# Fitting a minibinder to a helix and strand edge on a MoaD/ThiS protein

This site asks a binder to handle several kinds of chemistry at once. A short helix presents greasy leucine and valine side chains, the strand beside it offers backbone hydrogen bonds, and arginines and a lysine ring the area with positive charge. The target is a MoaD/ThiS family protein from Halomarina, and the binder is a 69-residue miniprotein. All structures and binding effects here are computed, not measured.

Target sequence: MSTRVGGMDAGATTTETTVGVGIELTGLSLVRAGVSRAQMALPEGATVVDAVDRLADKHGDPVRPALLSGSRLRQDTVALRRTREGWERVPGSEELAHGDRIRFQVSN

Starting binder: LHFLLNLPDDVLLRVILRGADYIQRMNPWEGEEEEGNWEGAEEEYVYQNSPLMRILIRLYYYYERRRRA

Backbone model:
């Protein structure tokens, strides 16, 4: 019996097609959007803005205007990615990796 | 009740942010650092429709309207 070549080893299992990310809204971003936390699966190559779009698809109308201006983050809104050392600011165009944690907040 | 609407902009904003912080603490995220906990990217959304959240939304819109006037 070969565990490597079982009938279900179709090669599709060797490529990740989705990335799992955690989303947290704090402060005014939370108040604007009405959602505080989400865990979601996104297609490989998805960006921070794509995560917002998925959140909007699930939660409804307030999410997109709460976090976006057109195809970019609102100018008063920052996205922070969790790192070993804390939080790093990332643009809305930043590509997400599996296991990323993103926090949205309003920058003063 | 009536007193919140008379607060200066910076104080009203602090009240709103304190309420948001309270709501955030009700949804603890940072206690889970286990490896492999992200299996299958199971989706979860924490929707906020509590009475407190509704009050904060009203205060926020009042704050925004007053600030822009």
């Amino acid at each position: 019996m070969s565990t490597r070549v079982g009938g279900m080893d179709a090669g599709a299992t060797t490529t990740e097609t989705t990335v799992g990310v955690g989303i947290e809204l704090t402060g005014l971003s939370l108040v604007r959007a009405g959602v505080s936390r989400a865990q979601m699966a996104l297609p490989e190559g998805a960006t921070v803005v794509d995560a917002v779009d998925r959140l909007a698809d699930k939660h409804g109308d307030p999410v997109r205007p709460a976090l976006l201006s057109g195809s970019r983050l609102r100018q008063d809104t920052v996205a922070l990615r969790r790192t070993r050392e804390g939080w790093e600011r990332v643009p809305g165009s930043e590509e997400l990796a599996h296991g990323d944690r993103i926090r949205f907040q309003v920058s003063n | 009740l009536h007193f919140l609407l008379n607060l200066p902009d910076d104080v009203l904003l602090r009240v709103i942010l304190r309420g948001a912080d309270y709501i955030q603490r009700m949804n603890p995220w940072e206690g889970e650092e286990e490896e492999g906990n992200w299996e299958g990217a199971e989706e979860e959304y924490v929707y906020q429709n509590s009475p407190l959240m509704r009050i904060l939304i009203r205060l926020y819109y009042y704050y925004e309207r007053r600030r822009r006037a």

In the starting model, the binder's first helix lies against target T26, G27, L28, L30 and V31, and its second against L28, L30, V31 and R32. Between these helices, a long loop leads into a strand, binder residues 44 to 47, that pairs with the target's strand. Mutations always refer to the binder, and each round is compared with the parent, the best design so far.

## Round 1: W38Y

W38Y is predicted to be neutral, so the parent stays. The loop tryptophan rests on target G20, V21 and Q39, whereas tyrosine finds no lasting contact. This patch apparently contributes little.

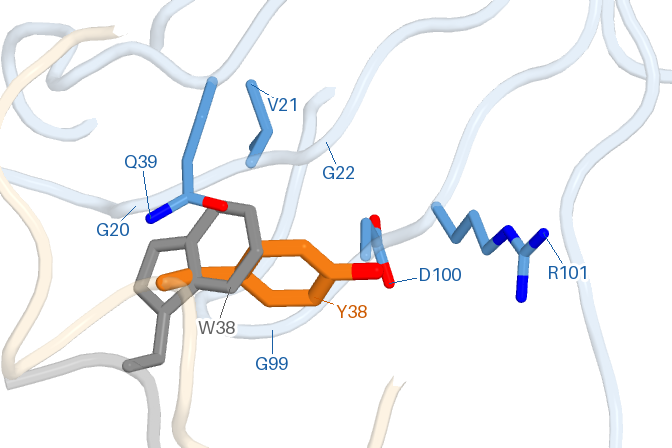
W38Y near target G20, V21 and Q39, with the old side chain gray, the new one orange and target residues blue. Only one of the repeated predictions is pictured each time, with dashes for its possible hydrogen bonds; the text follows the consensus of the predictions, so the two can differ.

## Round 2: L13F

With L13F, computed binding goes down, and the mutation is dropped. Binder L13, in the first helix, meets target L28. The variant cannot be placed reliably, but a rigid ring may be too bulky for this leucine-to-leucine contact.

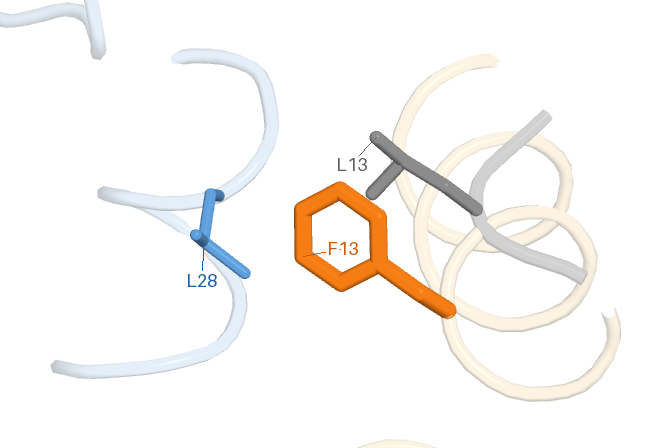
L13F beside target L28.

## Round 3: Q24M+L56E

Q24M+L56E is expected to reduce affinity sharply and is discarded. Binder Q24, in the first helix, hydrogen-bonds to target E24 and touches T26, while binder L56, in the second, grazes target V31. No dependable complex emerges. Losing the hydrogen bond or putting charge near the valine could each be responsible.

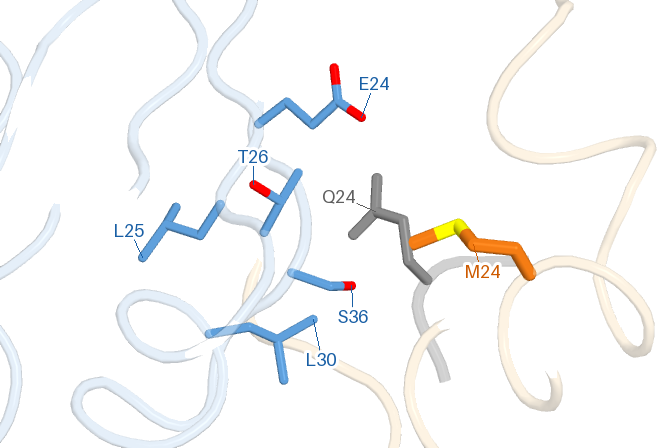
Q24M overlaid on the parent's pose, near target E24, T26 and L30.

## Round 4: I23Q+E44Y+Q48Y

I23Q+E44Y+Q48Y is predicted to be deleterious, and the parent stands. Binder I23 covers target L30, binder E44 pairs with the backbone of target Q39, and binder Q48 bonds to target G34 and S36. The new arrangement is uncertain. A polar group against L30 is one plausible cost among these changes.

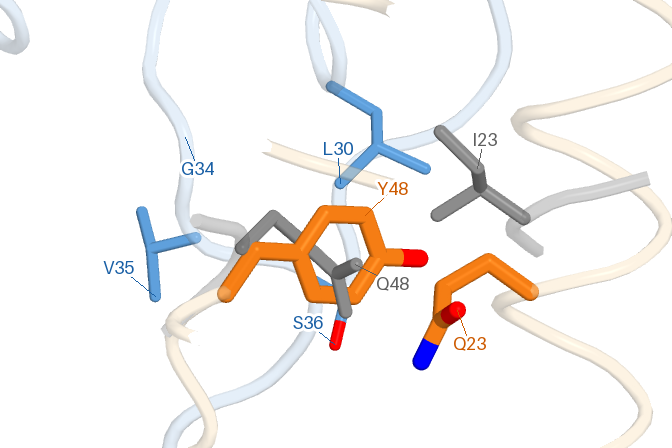
Q48Y and I23Q with target L30, G34 and S36.

## Round 5: Y47H+Y60R+E64F

Computed binding falls steeply with Y47H+Y60R+E64F, which is rejected. Binder Y47 leans on target H59, and binder E64 has no stable partner. Binder Y60, on the second helix, spans target L28, V31 and R32 and hydrogen-bonds to R32. Arginine would put like charges together, although without a trustworthy model that remains an inference.

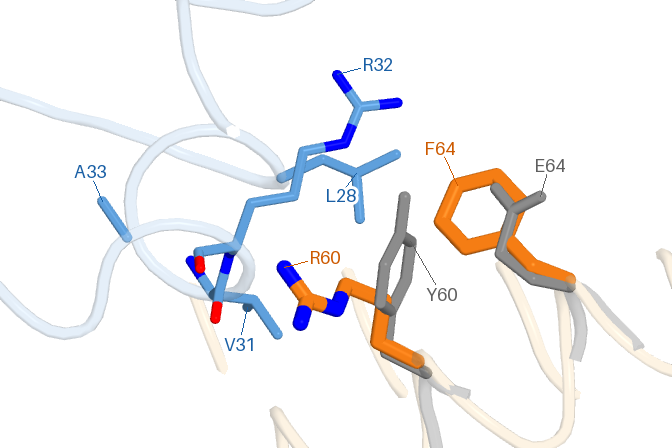
Y60R and E64F overlaid on the parent's pose, near target L28, V31 and R32.

## Round 6: I23V+E43Q+E44I

I23V+E43Q+E44I leaves computed binding about level and is not kept. Valine still reaches target L30. Binder E43 trades its salt bridges to target R54 and K58 for a glutamine hydrogen bond to R54, and the strand pairing with target Q39 and R37 is lost. The contacts do not explain why this costs so little.

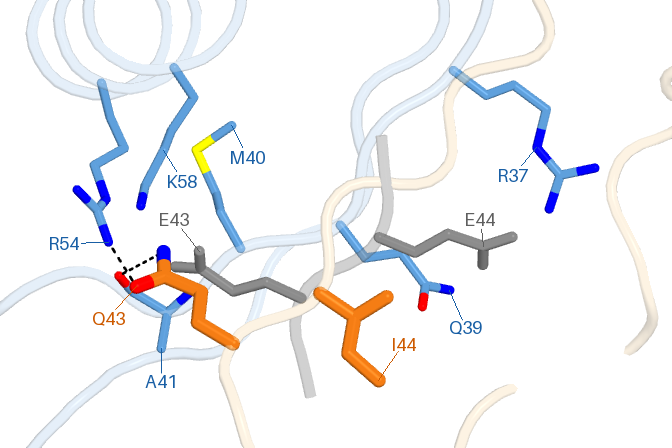
E43Q and E44I among target Q39, M40, R54 and K58.

## Round 7: L17M+N27R+Q48I

L17M+N27R+Q48I is expected to reduce affinity, so it is set aside. Binder L17 sits on target G27 and L28, binder N27 skims target S36 and R37, and binder Q48 bonds to target G34 and S36. The variant's placement is unresolved, but an arginine next to R37 may be repelled.

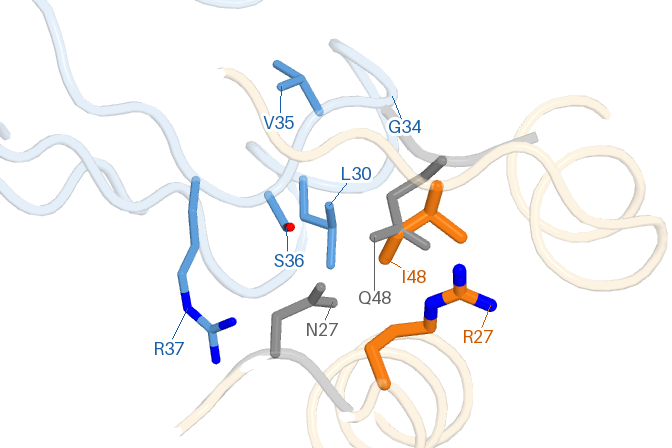
Q48I and N27R near target G34, S36 and R37.

## Round 8: Q24F+A41G

Q24F+A41G is predicted to be beneficial and becomes the parent. Phenylalanine gives up the hydrogen bond to target E24 but spreads across E24, L25, T26, L30 and R37, and its backbone bonds to R37. Glycine loses the contact with target A41, and binder W29 leaves target R101. The ring's broad coverage is the likelier source of the gain, though neither mutation is tested alone.

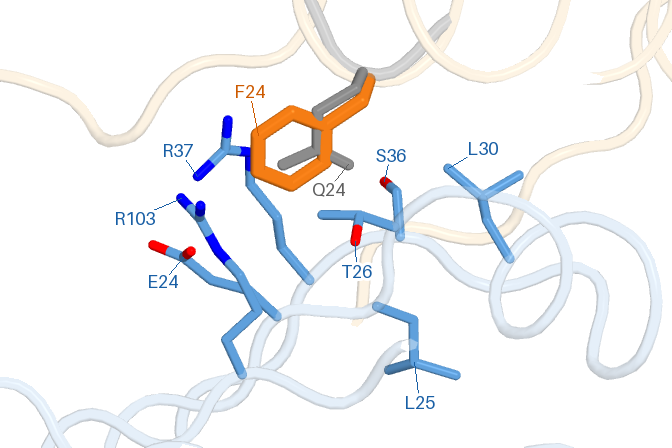
Q24F against target E24, L25, T26, L30 and R37.

## Round 9: W38H

Computed binding is essentially unchanged by W38H, and tryptophan stays. Histidine keeps the contact with target Q39 but loses G20 and a backbone hydrogen bond to H98. As in round 1, a smaller ring seems sufficient.

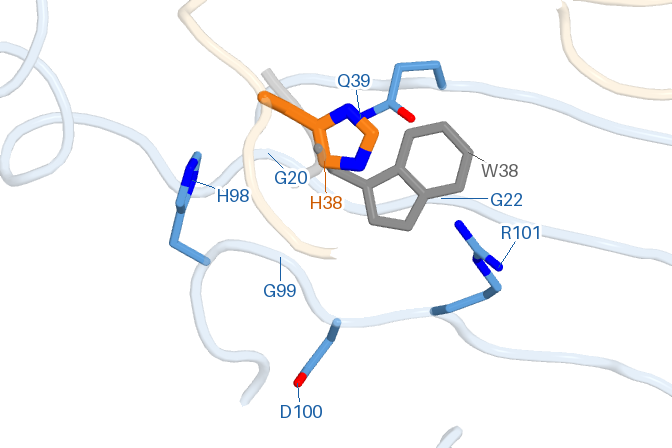
W38H near target G20, Q39 and H98.

## Round 10: A20G+F24E+E43R

A20G+F24E+E43R is predicted to be strongly deleterious and is discarded. No credible complex results, and each change is suspect. Glycine removes the methyl group lying on target G27, glutamate replaces the ring with an acid beside target E24, and arginine faces the positive target R54 and K58.

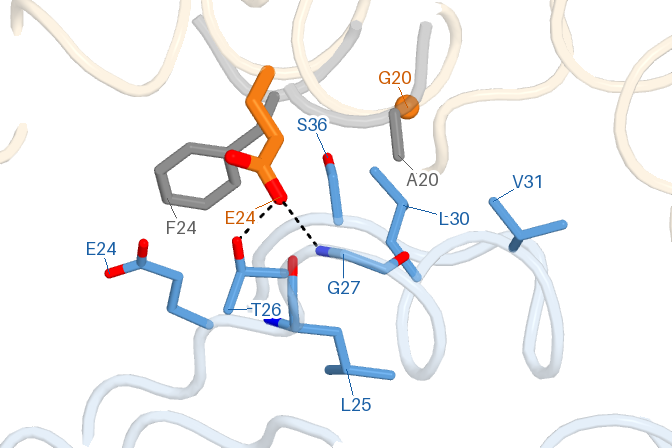
F24E and A20G with target E24, T26, G27 and L30.

## Round 11: E33Q+Y45F

E33Q+Y45F is expected to leave affinity much the same and is not adopted. In the loop, glutamine picks up a hydrogen bond to target Q39. On the strand, phenylalanine covers target A38, M40, L55 and K58 just as tyrosine does, suggesting that the hydroxyl is dispensable.

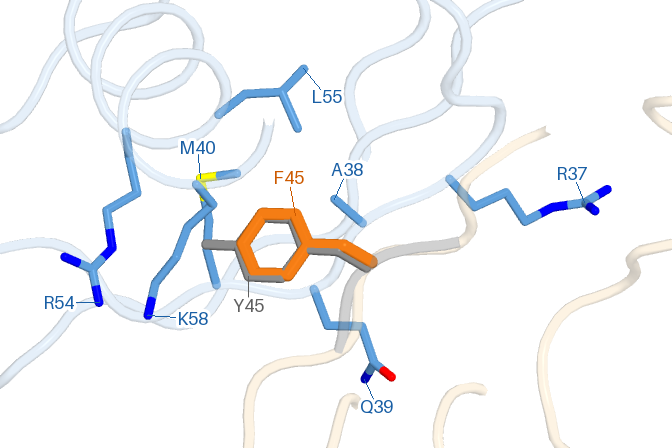
Y45F against target A38, M40, L55 and K58.

## Round 12: F24Y+E35Q+Y60F

With F24Y+E35Q+Y60F, computed binding goes down, and the parent is retained. Binder Y24 hydrogen-bonds to target E24 and R37 but loses L25 and L30. Binder F60 keeps its packing without the hydrogen bond to target R32, and binder residue 35 moves from target R84 to R101. Either adding one hydroxyl or removing the other could account for the decline.

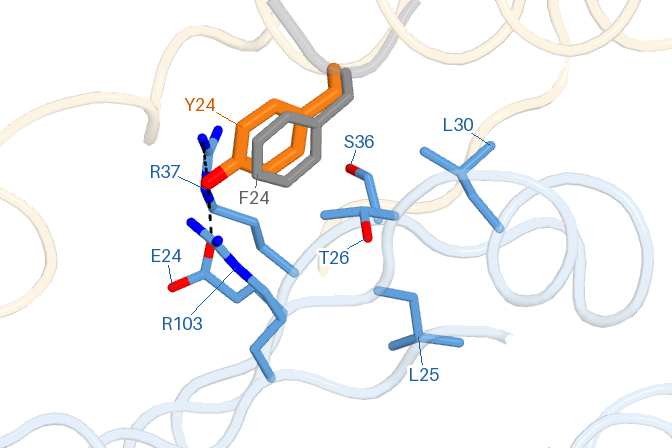
F24Y among target E24, L25, L30 and R37.

## Round 13: W29Y+E44K+Y47L

W29Y+E44K+Y47L is predicted to be neutral, leaving the parent in place. Binder W29 touches target E24, R37, A38 and Q39, while tyrosine keeps only R37. Leucine reaches target V35 as well as H59. Lysine preserves the pairing with target Q39, a backbone bond that can survive a charge reversal.

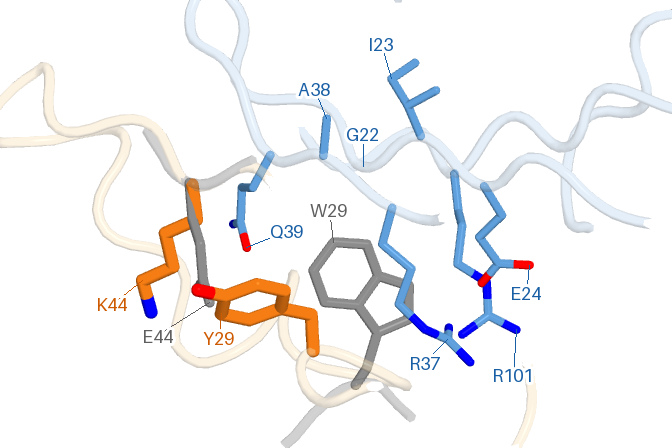
W29Y and E44K near target E24, R37 and Q39.

## Round 14: A20Q+E44H

A20Q+E44H is expected to reduce affinity greatly and is dropped. Binder A20 lies directly on target G27, where glutamine probably lacks room. The variant has no reliable geometry, so histidine may also disturb the pairing with target Q39.

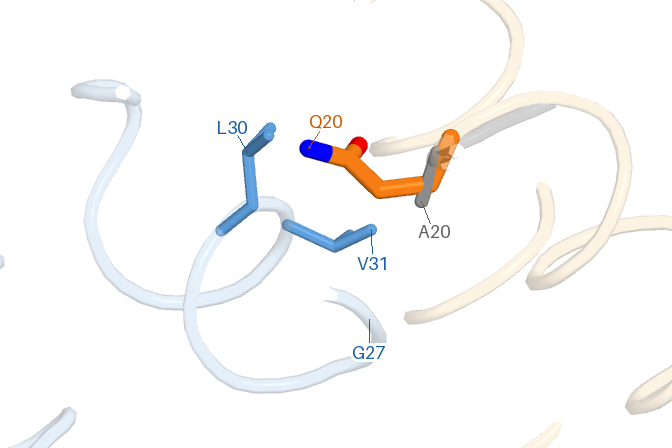
A20Q overlaid on the parent's pose, near target G27, L30 and V31.

## Round 15: F24L+Y60R

Computed binding drops a long way with F24L+Y60R, and the pair is rejected. The fit cannot be modelled with confidence. Leucine may cover less of the target surface around L25 and T26, while arginine again faces target R32, as in round 5.

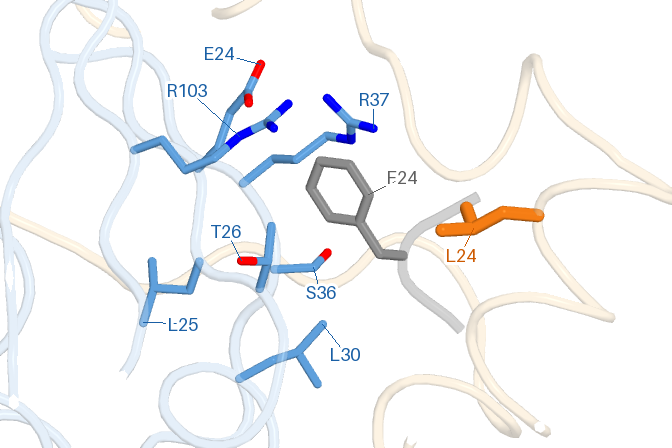
F24L overlaid on the parent's pose, with target L25, T26 and L30.

## Round 16: E32M+Y45D

E32M+Y45D is predicted to be neutral and is not carried forward. Aspartate abandons target A38, M40, L55 and K58, and binder E43 loses its salt bridge to target R54. Meanwhile, the loop methionine settles on target G22 and E24, and binder I16, W38 and M53 gain contacts. These gains may offset the losses.

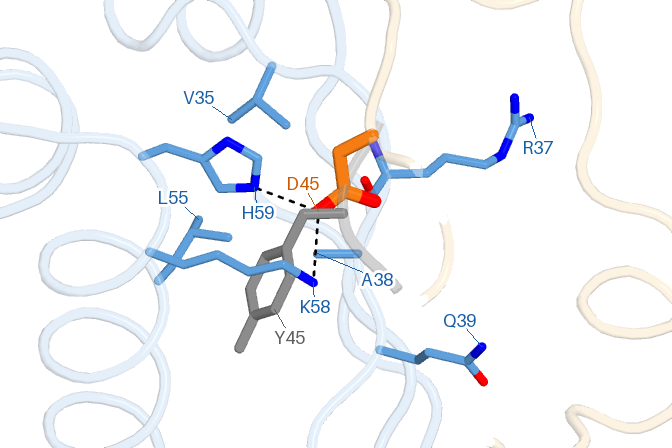
Y45D near target R37, A38, L55 and K58.

## Round 17: P28D

P28D is expected to enhance affinity and gives the next parent. Proline, just past the first helix, only brushes target R37, whereas aspartate lies against it and forms a salt bridge. Binder W38 also gains a hydrogen bond to target Q39. This mutation acts alone, and charge pairing is the simplest explanation.

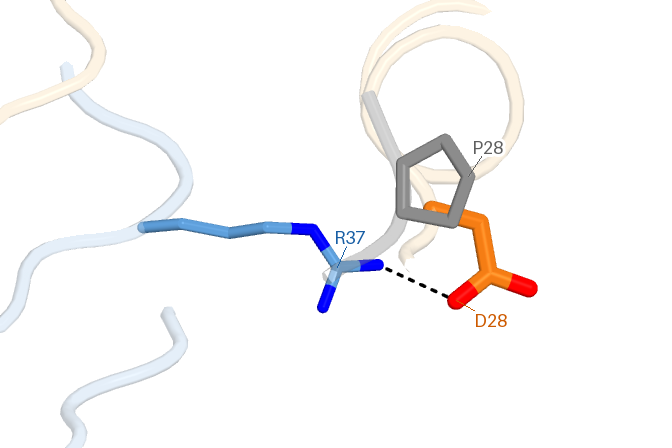
P28D beside target R37.

## Round 18: I16L+A20V+E44Q

I16L+A20V+E44Q is predicted to be highly deleterious and is discarded. Binder I16 only skims target L28 and V31, and glutamine could in principle keep the backbone bond to target Q39. Valine crowding target G27 seems the likeliest cause, but no dependable structure confirms it.

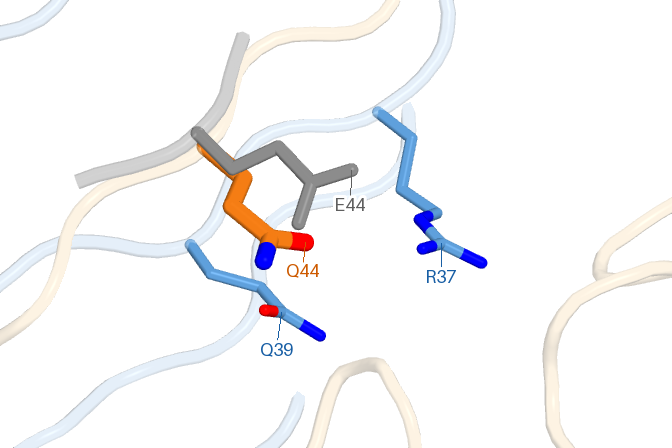
E44Q near target R37 and Q39.

## Round 19: E44R+Q48V+I57R

With E44R+Q48V+I57R, computed binding goes up, and all three are kept. Binder R44 retains the strand pairing and adds a hydrogen bond to target Q39. Binder V48 keeps the backbone bond to target G34 but loses S36. On the second helix, binder R57 rests on target V31 and bonds to its backbone, where isoleucine hardly reaches. Elsewhere, binder F24 loses target L30, and binder W38 its bond to target Q39. The long arginines plausibly outweigh these losses, but no single mutation can be credited.

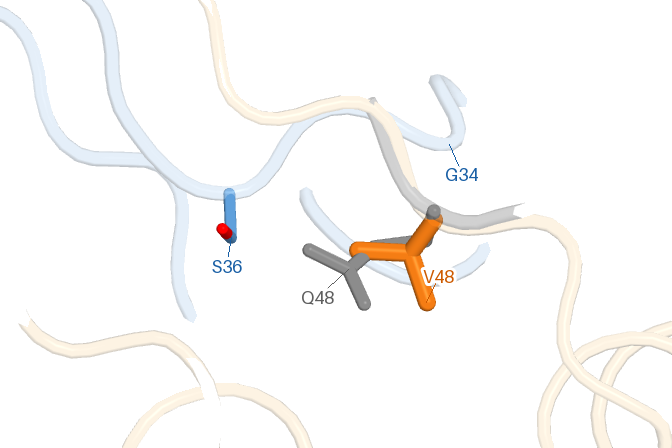
Q48V beside target G34 and S36.

## The resulting design

The best design carries Q24F+P28D+A41G+E44R+Q48V+I57R. Its predicted binding is far better than the start's, and its interface is modelled confidently.

Final binder: LHFLLNLPDDVLLRVILRGADYIFRMNDWEGEEEEGNWEGGEERYVYVNSPLMRILRRLYYYYERRRRA

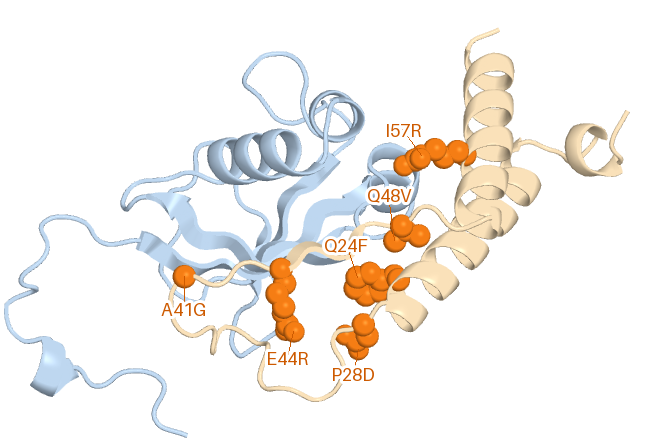
The final complex, with the target pale blue, the binder pale orange and the changed side chains as orange spheres.

## What this target wants

The predictions favor nonpolar cover for target G27, L28, L30 and V31, supplied by binder L13, L17, A20, I23 and M53. They also favor phenylalanine at binder 24, aspartate at 28 facing target R37, and tyrosine at 60 facing target R32. Binder residues 44 to 48 pair with the target through their backbone, and the best combination has arginines at 44 and 57 with valine at 48.

Binder 38 accepts smaller rings, and 29, 45 and 47 can change in some combinations. Binder E43 pairs with target R54 and K58, though glutamine is tolerated in one variant.

The predictions argue against phenylalanine at binder 13, replacing A20 or F24, and arginine at 43 or 60, opposite the target's positive charges. Only the first of these warnings rests on a single mutation, so the others are less certain.